# Reading the interface of a minibinder for a YdhG-like protein

Target, a YdhG-like domain-containing protein from Bacteroidota: MERTKPESTDQYIAGYPDDVQKLLSQIRAAIRKAAPDAEEVISYGIPAFHYKGYYLIYFAGYKNHVSVYPAPRENVEFKEQLSLYKGGKGTVQFPIDKPLPLTLITRIVKFRMKENEARADKKKK

Starting binder, 86 residues: QMSIRAEIRIRIRQIASALARARRAGGGESEEAEAEQEAAEAQLEDLQEAFEELEEGEGDEDEEQLEEEVKALLDMLQDMLANLRQ

Computed backbone of the complex, before any changes:
Amino acid sequence: MERTKPESTDQYIAGYPDDVQKLLSQIRAAIRKAAPDAEEVISYGIPAFHYKGYYLIYFAGYKNHVSVYPAPRENVEFKEQLSLYKGGKGTVQFPIDKPLPLTLITRIVKFRMKENEARADKKKK
Amino acid sequence: QMSIRAEIRIRIRQIASALARARRAGGGESEEAEAEQEAAEAQLEDLQEAFEELEEGEGDEDEEQLEEEVKALLDMLQDMLANLRQ
């Protein structure tokens, strides 16, 4: 695994073993489908998407799991489903030996899009 | 109840201390462990710089979003740190 600061999401993903690369690519594709207007960037050395001028979501790979940030565990809409996964208050760990809950990930992205839209609308004044 | 900036300041200090402790304990164990340690240290340095800029700002909508972003990245660093301790 290469730890130099990646210049692109492609380069970041390529630094992982094949099974982790597959899961990271699935997350990337789910985000692009849910938020086609979002800008894909490397921010703080990690793949991220920005939407309406604000960060939308980060995703990262690890030895035994992949994650997205933020994980809205305190939100009643997500509490039950997120409780199935390890993680802290704002984190979630998706094991690499199981299929990703892509519908959950998509719901998180759409929730975040609405938050960014509200923030952007407030600033237009 | 603590302000968001006070919370961030405390968490940065805690993570910095834990990373320093991990480096002293784990030096030379493997190339993989060293790479993960270096990545976590580099990310913390970037976050400290971003937070210093935040503390110099006026506190508008963009800065509130940056505070939330810094909190999410600190959560990610805590995941990285837990992985190093295994």

The site is rich in tyrosine. Binder helix 2 lies against target Tyr44, while helix 3 crosses target Tyr54, Tyr55, Tyr58, Tyr62 and Tyr69, with the basic Arg119 and Lys123 near its start. All structures and binding outcomes here come from computation, and none from experiment.

Each candidate changes the best binder so far, called the template, and is compared with it.

## 1. A35L

Q: Binder Ala35, in helix 2, has no stable contact with the target. What does A35L do?

A: The candidate underperforms in silico, and the template stays. No reliable binding pose emerges, so there are no new contacts to explain the result.

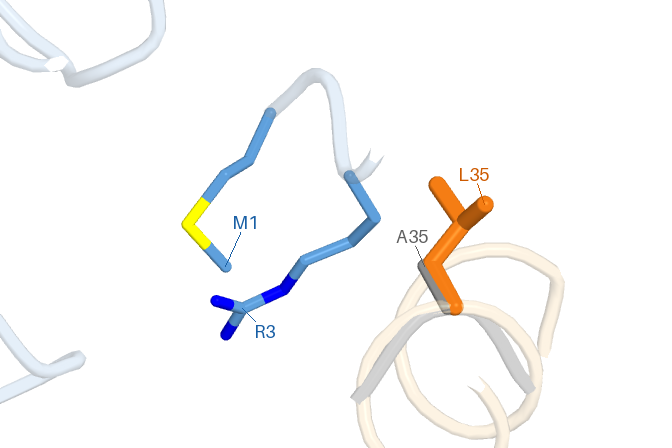
A35L near target Met1 and Arg3, with the candidate laid onto the template's pose (old side chain gray, new one orange, target residues blue). Each close-up shows one of several predicted models, with close polar atoms joined by dashes; the description keeps to bonds found in a majority of the models.

## 2. A39P, D46Q, Q65M and M80L

Q: In binder helix 2, Ala39 has no lasting contact, while Asp46 forms a salt bridge with target Lys5 and rests on Tyr44. In helix 3, Gln65 lies against target Tyr54, Tyr55 and Arg119 and hydrogen-bonds to the Tyr55 backbone, and Met80 meets target Tyr62. How do A39P, D46Q, Q65M and M80L fare together?

A: The predicted effect is negative, so none is kept. Binder Leu80 still meets target Tyr62, but Gln46 and Met65 only graze the target, and Pro39 adds no contact. Proline may also disturb the helix, though no single change can be blamed.

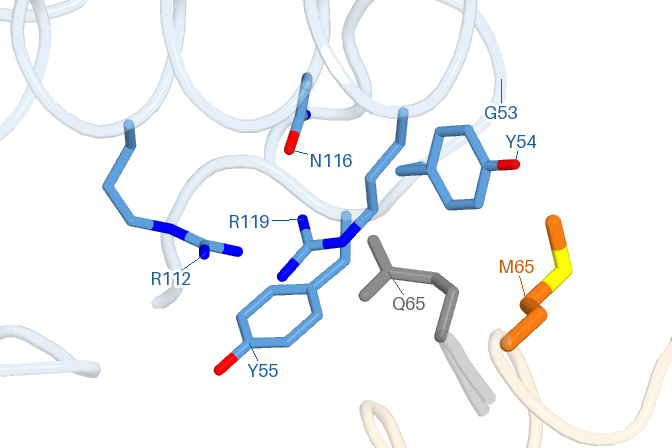
Q65M with target Gly53, Tyr54, Tyr55 and Arg119 among the surrounding residues.

## 3. A72T

Q: Binder Ala72, in helix 3, just brushes target Tyr55 and Tyr69. What follows from A72T?

A: It outperforms the template in silico and is carried forward. Thr72 hydrogen-bonds to target Tyr55 and sits against Tyr69 and Pro70, although binder Gln65 loses its bond to the Tyr55 backbone. Threonine's hydroxyl and methyl probably suit a spot that is both polar and aromatic.

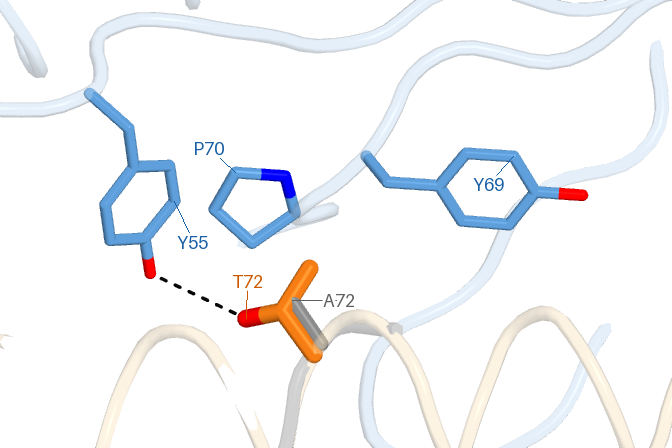
A72T beside target Tyr55, Tyr69 and Pro70.

## 4. L73D

Q: Binder Leu73, in helix 3, rests against target Tyr44 and Tyr58. What is the effect of L73D?

A: The change is expected to hurt badly and is discarded. The candidate has no dependable pose. Aspartate likely gives up hydrophobic contact with the two rings while placing a charge where water is scarce.

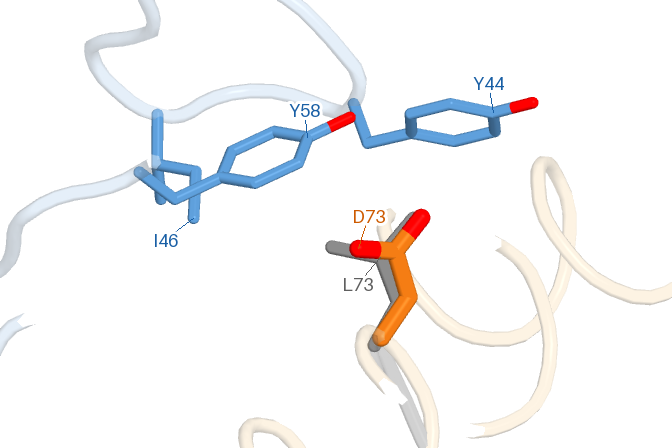
L73D near target Tyr44, Ile46 and Tyr58, with the candidate laid onto the template's pose.

## 5. E61I

Q: Binder Glu61, in helix 3, makes a salt bridge with target Arg119 and touches Lys123. How does E61I compare?

A: It underperforms in silico and is dropped. Ile61 holds no consistent contact, presumably because a hydrocarbon side chain cannot replace an acid's attraction to this basic patch.

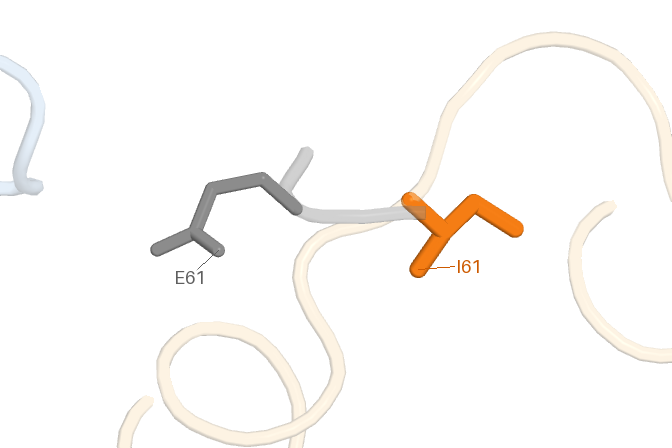
E61I, with the template laid onto the candidate's pose and no target residue close enough to draw.

## 6. A39R

Q: Binder Ala39, in helix 2, makes no regular contact with the target. What happens with A39R?

A: The predicted effect is positive, and the candidate becomes the template. Arg39 hydrogen-bonds to target Tyr16. Its long side chain, tipped with hydrogen-bond donors, apparently spans a gap that alanine cannot.

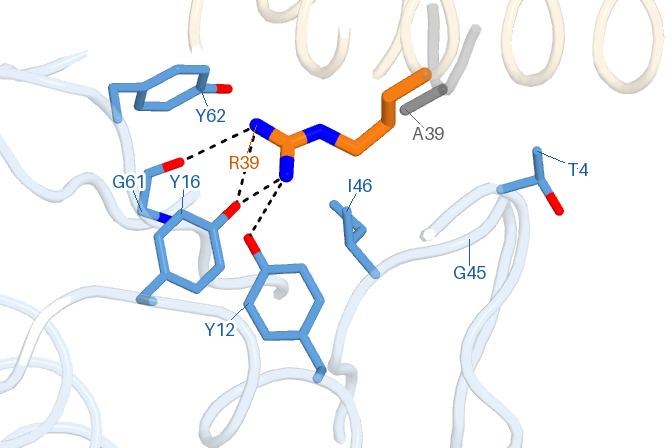
A39R amid target residues including Tyr12, Tyr16, Gly61 and Tyr62.

## 7. D46E, Q65V, L73I and D79E

Q: Binder Asp46 touches target Tyr44, and binder Gln65 touches target Tyr54, Tyr55 and Arg119. Binder Leu73 meets target Tyr44 and Tyr58, while binder Asp79 hydrogen-bonds to target Thr91 and Gln93. What comes of D46E, Q65V, L73I and D79E?

A: The predicted effect is about neutral, so the template stands. Binder Glu46 gains a bond to the target's Tyr44 backbone, and Gln43 now touches that tyrosine. Ile73 and Glu79 keep their partners, while binder Val65 and Thr72 no longer lean on target Tyr55. The changes may each be mild, or may cancel.

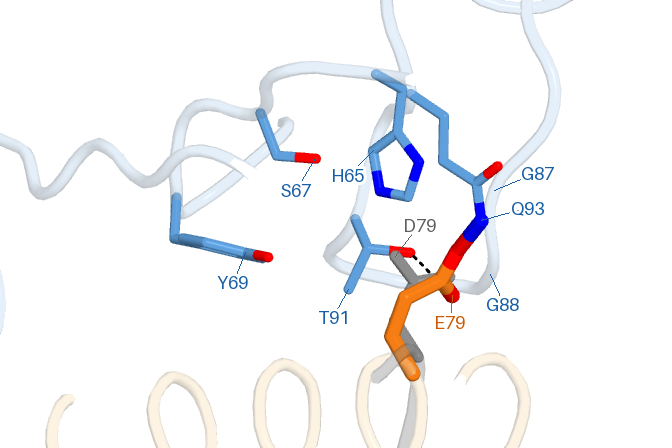
D79E with nearby target residues including Tyr69, Thr91 and Gln93.

## 8. E38R, D46Q, A50D and Q65A

Q: In binder helix 2, Glu38 grazes target Thr4, and Asp46 and Ala50 touch target Tyr44. In helix 3, Gln65 lies against target Tyr54, Tyr55 and Arg119. How does the combination of E38R, D46Q, A50D and Q65A do?

A: It is expected to help, and all four changes enter the template. Binder Asp50 hydrogen-bonds to target Tyr44, which Gln46 also touches. Ala65 still meets target Tyr54 and Arg119, and Arg38 only skims target Met1. The new bond is a plausible contributor, but credit belongs to the group. D46Q also appears in candidate 2, showing how little a group's result says about one member.

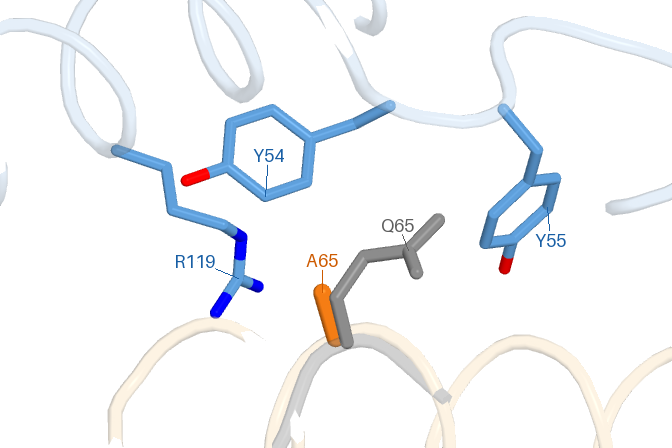
Q65A beside target Tyr54, Tyr55 and Arg119.

## 9. D75Y

Q: Binder Asp75, in helix 3, lies against Lys89 in a target loop. What does D75Y bring?

A: The predicted effect is negative, and Asp75 stays. Tyr75 touches target Lys89 and Gly90, but the binder shifts. Binder Arg9 and Ile12 move onto target Tyr44, while three helix 2 contacts disappear: Arg39 with target Tyr16, and Gln43 (a backbone hydrogen bond) and Gln46 with target Tyr44. A short acid may suit the lysine's surroundings better than a large neutral ring.

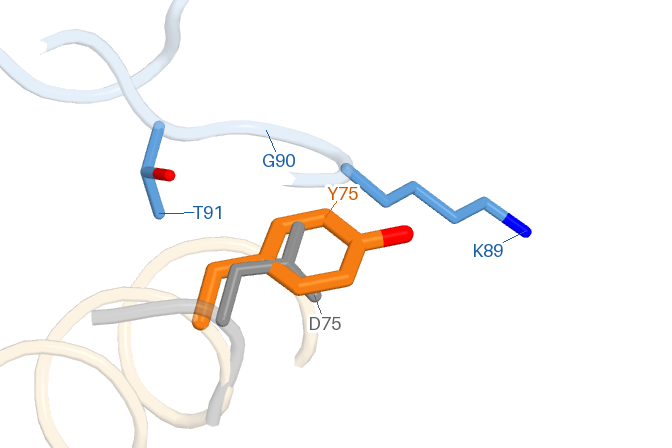
D75Y beside target Lys89, Gly90 and Thr91.

## 10. E69H

Q: Binder Glu69, in helix 3, touches target Tyr55 and Tyr58 and hydrogen-bonds to the latter. How does E69H fare?

A: The candidate underperforms in silico and is set aside. His69 keeps all these interactions, and binder Met76 even gains contact with target Ile46, so the contacts do not explain the decline.

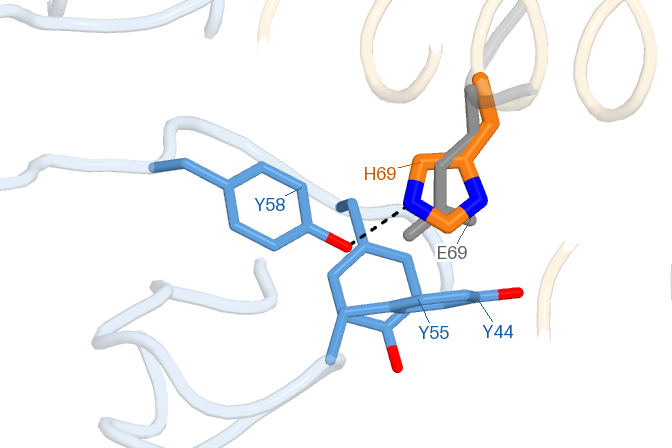
E69H with target Tyr44, Tyr55 and Tyr58.

## 11. M76I

Q: Binder Met76, in helix 3, rests on target Tyr69. What is the result of M76I?

A: This change is expected to hurt, so methionine remains. Ile76 reaches target Ile46 and Tyr58 as well as Tyr69, yet the pose moves and the same three helix 2 contacts are lost as in candidate 9. A rigid, branched side chain may fit less easily than flexible methionine, despite touching more residues.

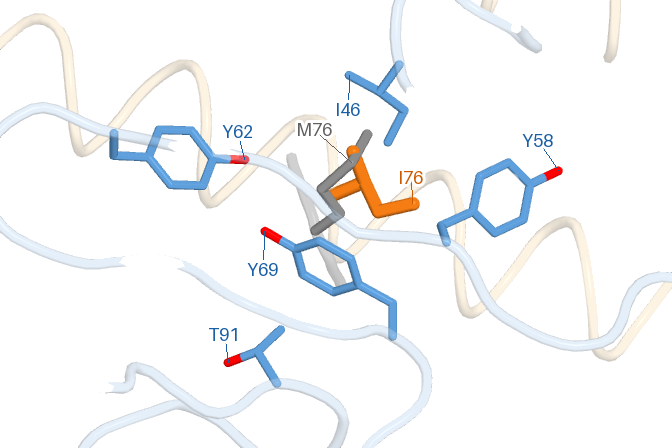
M76I among target Ile46, Tyr58, Tyr62, Tyr69 and Thr91.

## 12. D75A

Q: Binder Asp75 sits against target Lys89. What happens with D75A?

A: The predicted effect is strongly negative, and the template is unchanged. Ala75 only grazes target Lys89 and Thr91, and the binder shifts, again losing the three helix 2 contacts. Alanine offers neither charge nor much surface to the lysine, which may be why it fares so poorly.

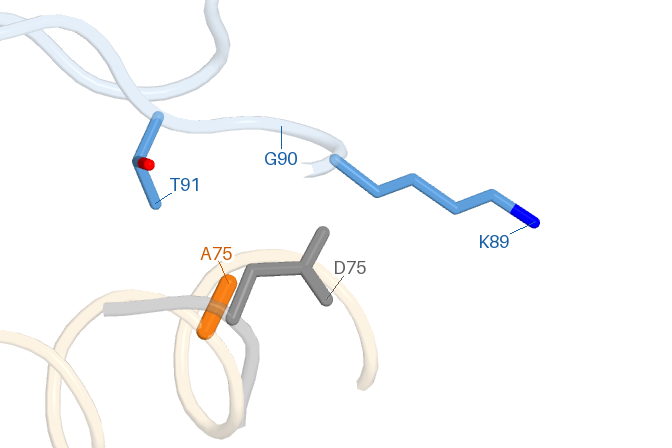
D75A beside target Lys89, Gly90 and Thr91.

## 13. Q43W, D62W, E68W and D75W

Q: Binder Gln43 hydrogen-bonds to the backbone of target Tyr44, and binder Asp62 bonds to target Tyr54 and pairs with Lys123. Binder Glu68 forms a salt bridge with target Arg119, and binder Asp75 touches target Lys89. What do Q43W, D62W, E68W and D75W do together?

A: The candidate underperforms by a wide margin in silico, and none is kept. Binder Trp43 lies on target Tyr44, Trp68 on target Arg119, and Trp75 on target Pro70, Lys89 and Gly90, while Trp62 finds no stable partner. Both salt bridges and both hydrogen bonds are gone. Added surface probably cannot repay those losses, though the four effects cannot be separated.

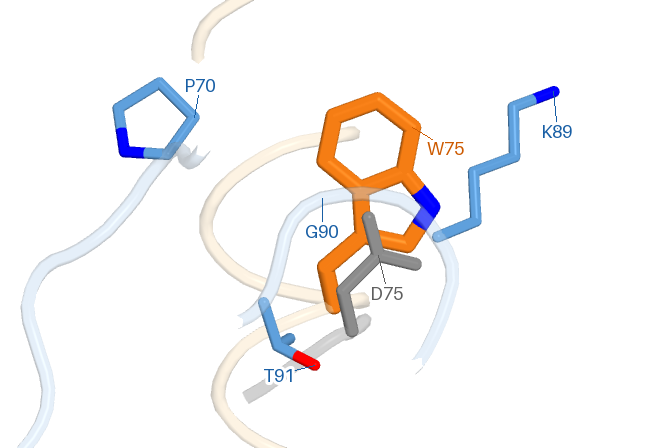
D75W beside target Pro70, Lys89, Gly90 and Thr91.

## 14. N83Y

Q: Binder Asn83, late in helix 3, lightly touches target His65 and Gln93. How does N83Y compare?

A: It is expected to hurt and is not adopted. Tyr83 settles against target Tyr62 and His65, but the pose shifts and the three helix 2 contacts are lost. The ring may gain its local contacts at the expense of the overall fit.

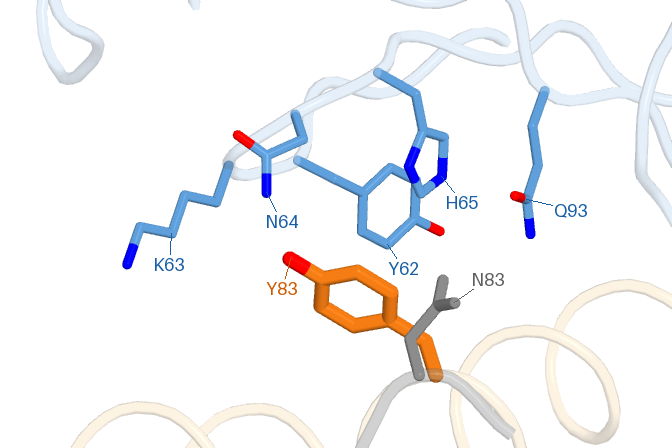
N83Y near target residues including Tyr62, His65 and Gln93.

## 15. L73I

Q: Binder Leu73 contacts target Tyr44 and Tyr58. What does L73I do alone?

A: The two designs perform about equally in silico, and leucine is retained. Ile73 meets the same tyrosines. Together with L73D, this suggests that hydrophobic character matters more here than exact branching.

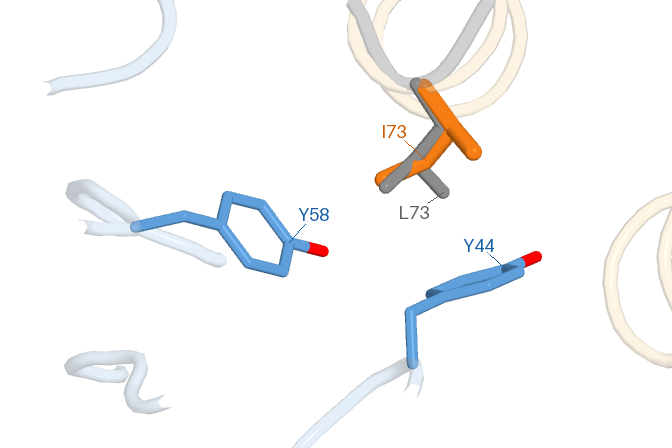
L73I beside target Tyr44 and Tyr58.

## 16. E32N, R38K, D75E and D79A

Q: Binder Glu32 and Arg38 skim target Lys63 and Met1, respectively. Binder Asp75 touches target Lys89, and binder Asp79 hydrogen-bonds to target Thr91 and Gln93. What follows from E32N, R38K, D75E and D79A?

A: The predicted effect is negative, and the template stays. Binder Asn32 and Lys38 have no lasting contacts, Glu75 and Ala79 make only faint ones, and the pose moves, shedding the three helix 2 contacts. Losing Asp79's hydrogen bonds is one possible cause among several.

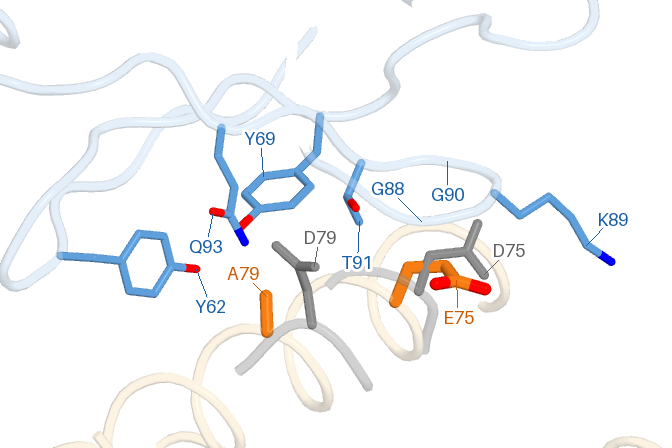
D79A and D75E near target residues including Tyr69, Lys89, Thr91 and Gln93.

## 17. E32D

Q: Binder Glu32, in helix 2, only brushes target Lys63. What is the effect of E32D?

A: The candidate underperforms in silico and is left behind. Asp32 has no stable contact, and the binder shifts, losing the three helix 2 contacts once more. Aspartate's shorter reach or lower helix propensity could matter, but so faint an original contact explains little.

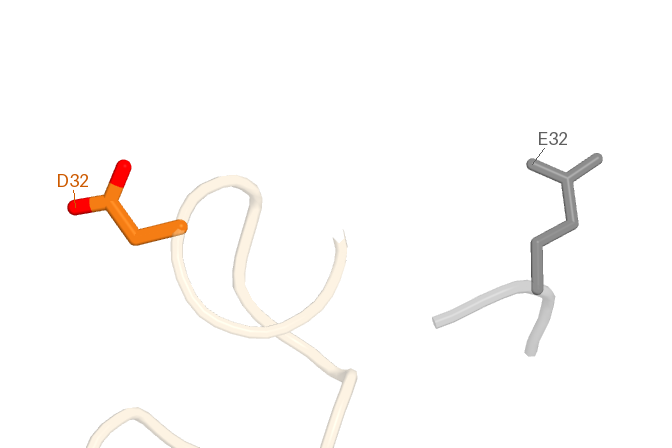
E32D, with the template laid onto the candidate's pose and no target residue close enough to draw.

## The resulting design

The best design is candidate 8: QMSIRAEIRIRIRQIASALARARRAGGGESEEAEAEQRRAEAQLEQLQEDFEELEEGEGDEDEEALEEEVKTLLDMLQDMLANLRQ

It carries E38R, A39R, D46Q, A50D, Q65A and A72T, and far outperforms the starting binder in silico. In its confidently predicted interface, binder Arg39 hydrogen-bonds to target Tyr12, Tyr16 and the Gly61 backbone.

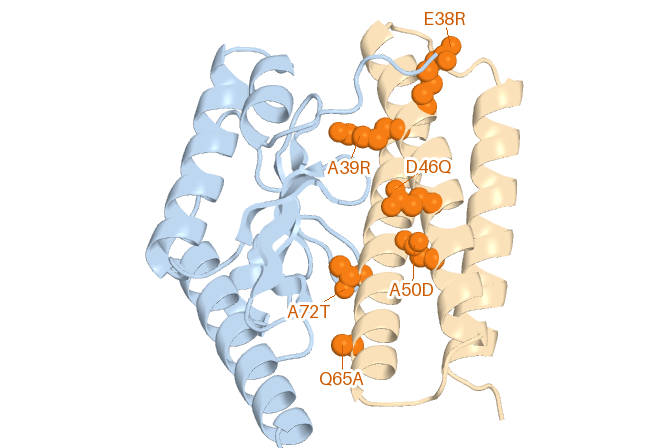
The whole final complex, with the target pale blue, the binder pale orange and side chains that differ from the start as orange spheres.

## What this target wants

The predictions favor a hydrophobic center ringed by well-placed polar groups. At the center, they favor leucine or isoleucine at binder position 73, against target Tyr44 and Tyr58, and methionine at binder position 76, against target Tyr69. Binder Leu47 and Met80 add contact with target Tyr44 and Tyr62.

Around this, the clearest predicted gains are hydrogen-bonding side chains that reach target tyrosines: binder Arg39 and Thr72. Binder Glu69 is preferred over histidine. Binder Gln43, Asp50 and Asp79 also form hydrogen bonds, though none is tested alone.

The predictions also favor acids facing the target's basic residues: binder Glu61, Asp62 and Glu68 near target Arg119, Lys122 and Lys123, and binder Asp75 beside target Lys89. They disfavor aspartate at binder position 73, nonpolar or aromatic replacements for those acids, and added bulk such as Leu35 or Tyr83. Extra local contacts are a poor guide when the pose shifts and helix 2 loses its bonds to target Tyr16 and Tyr44.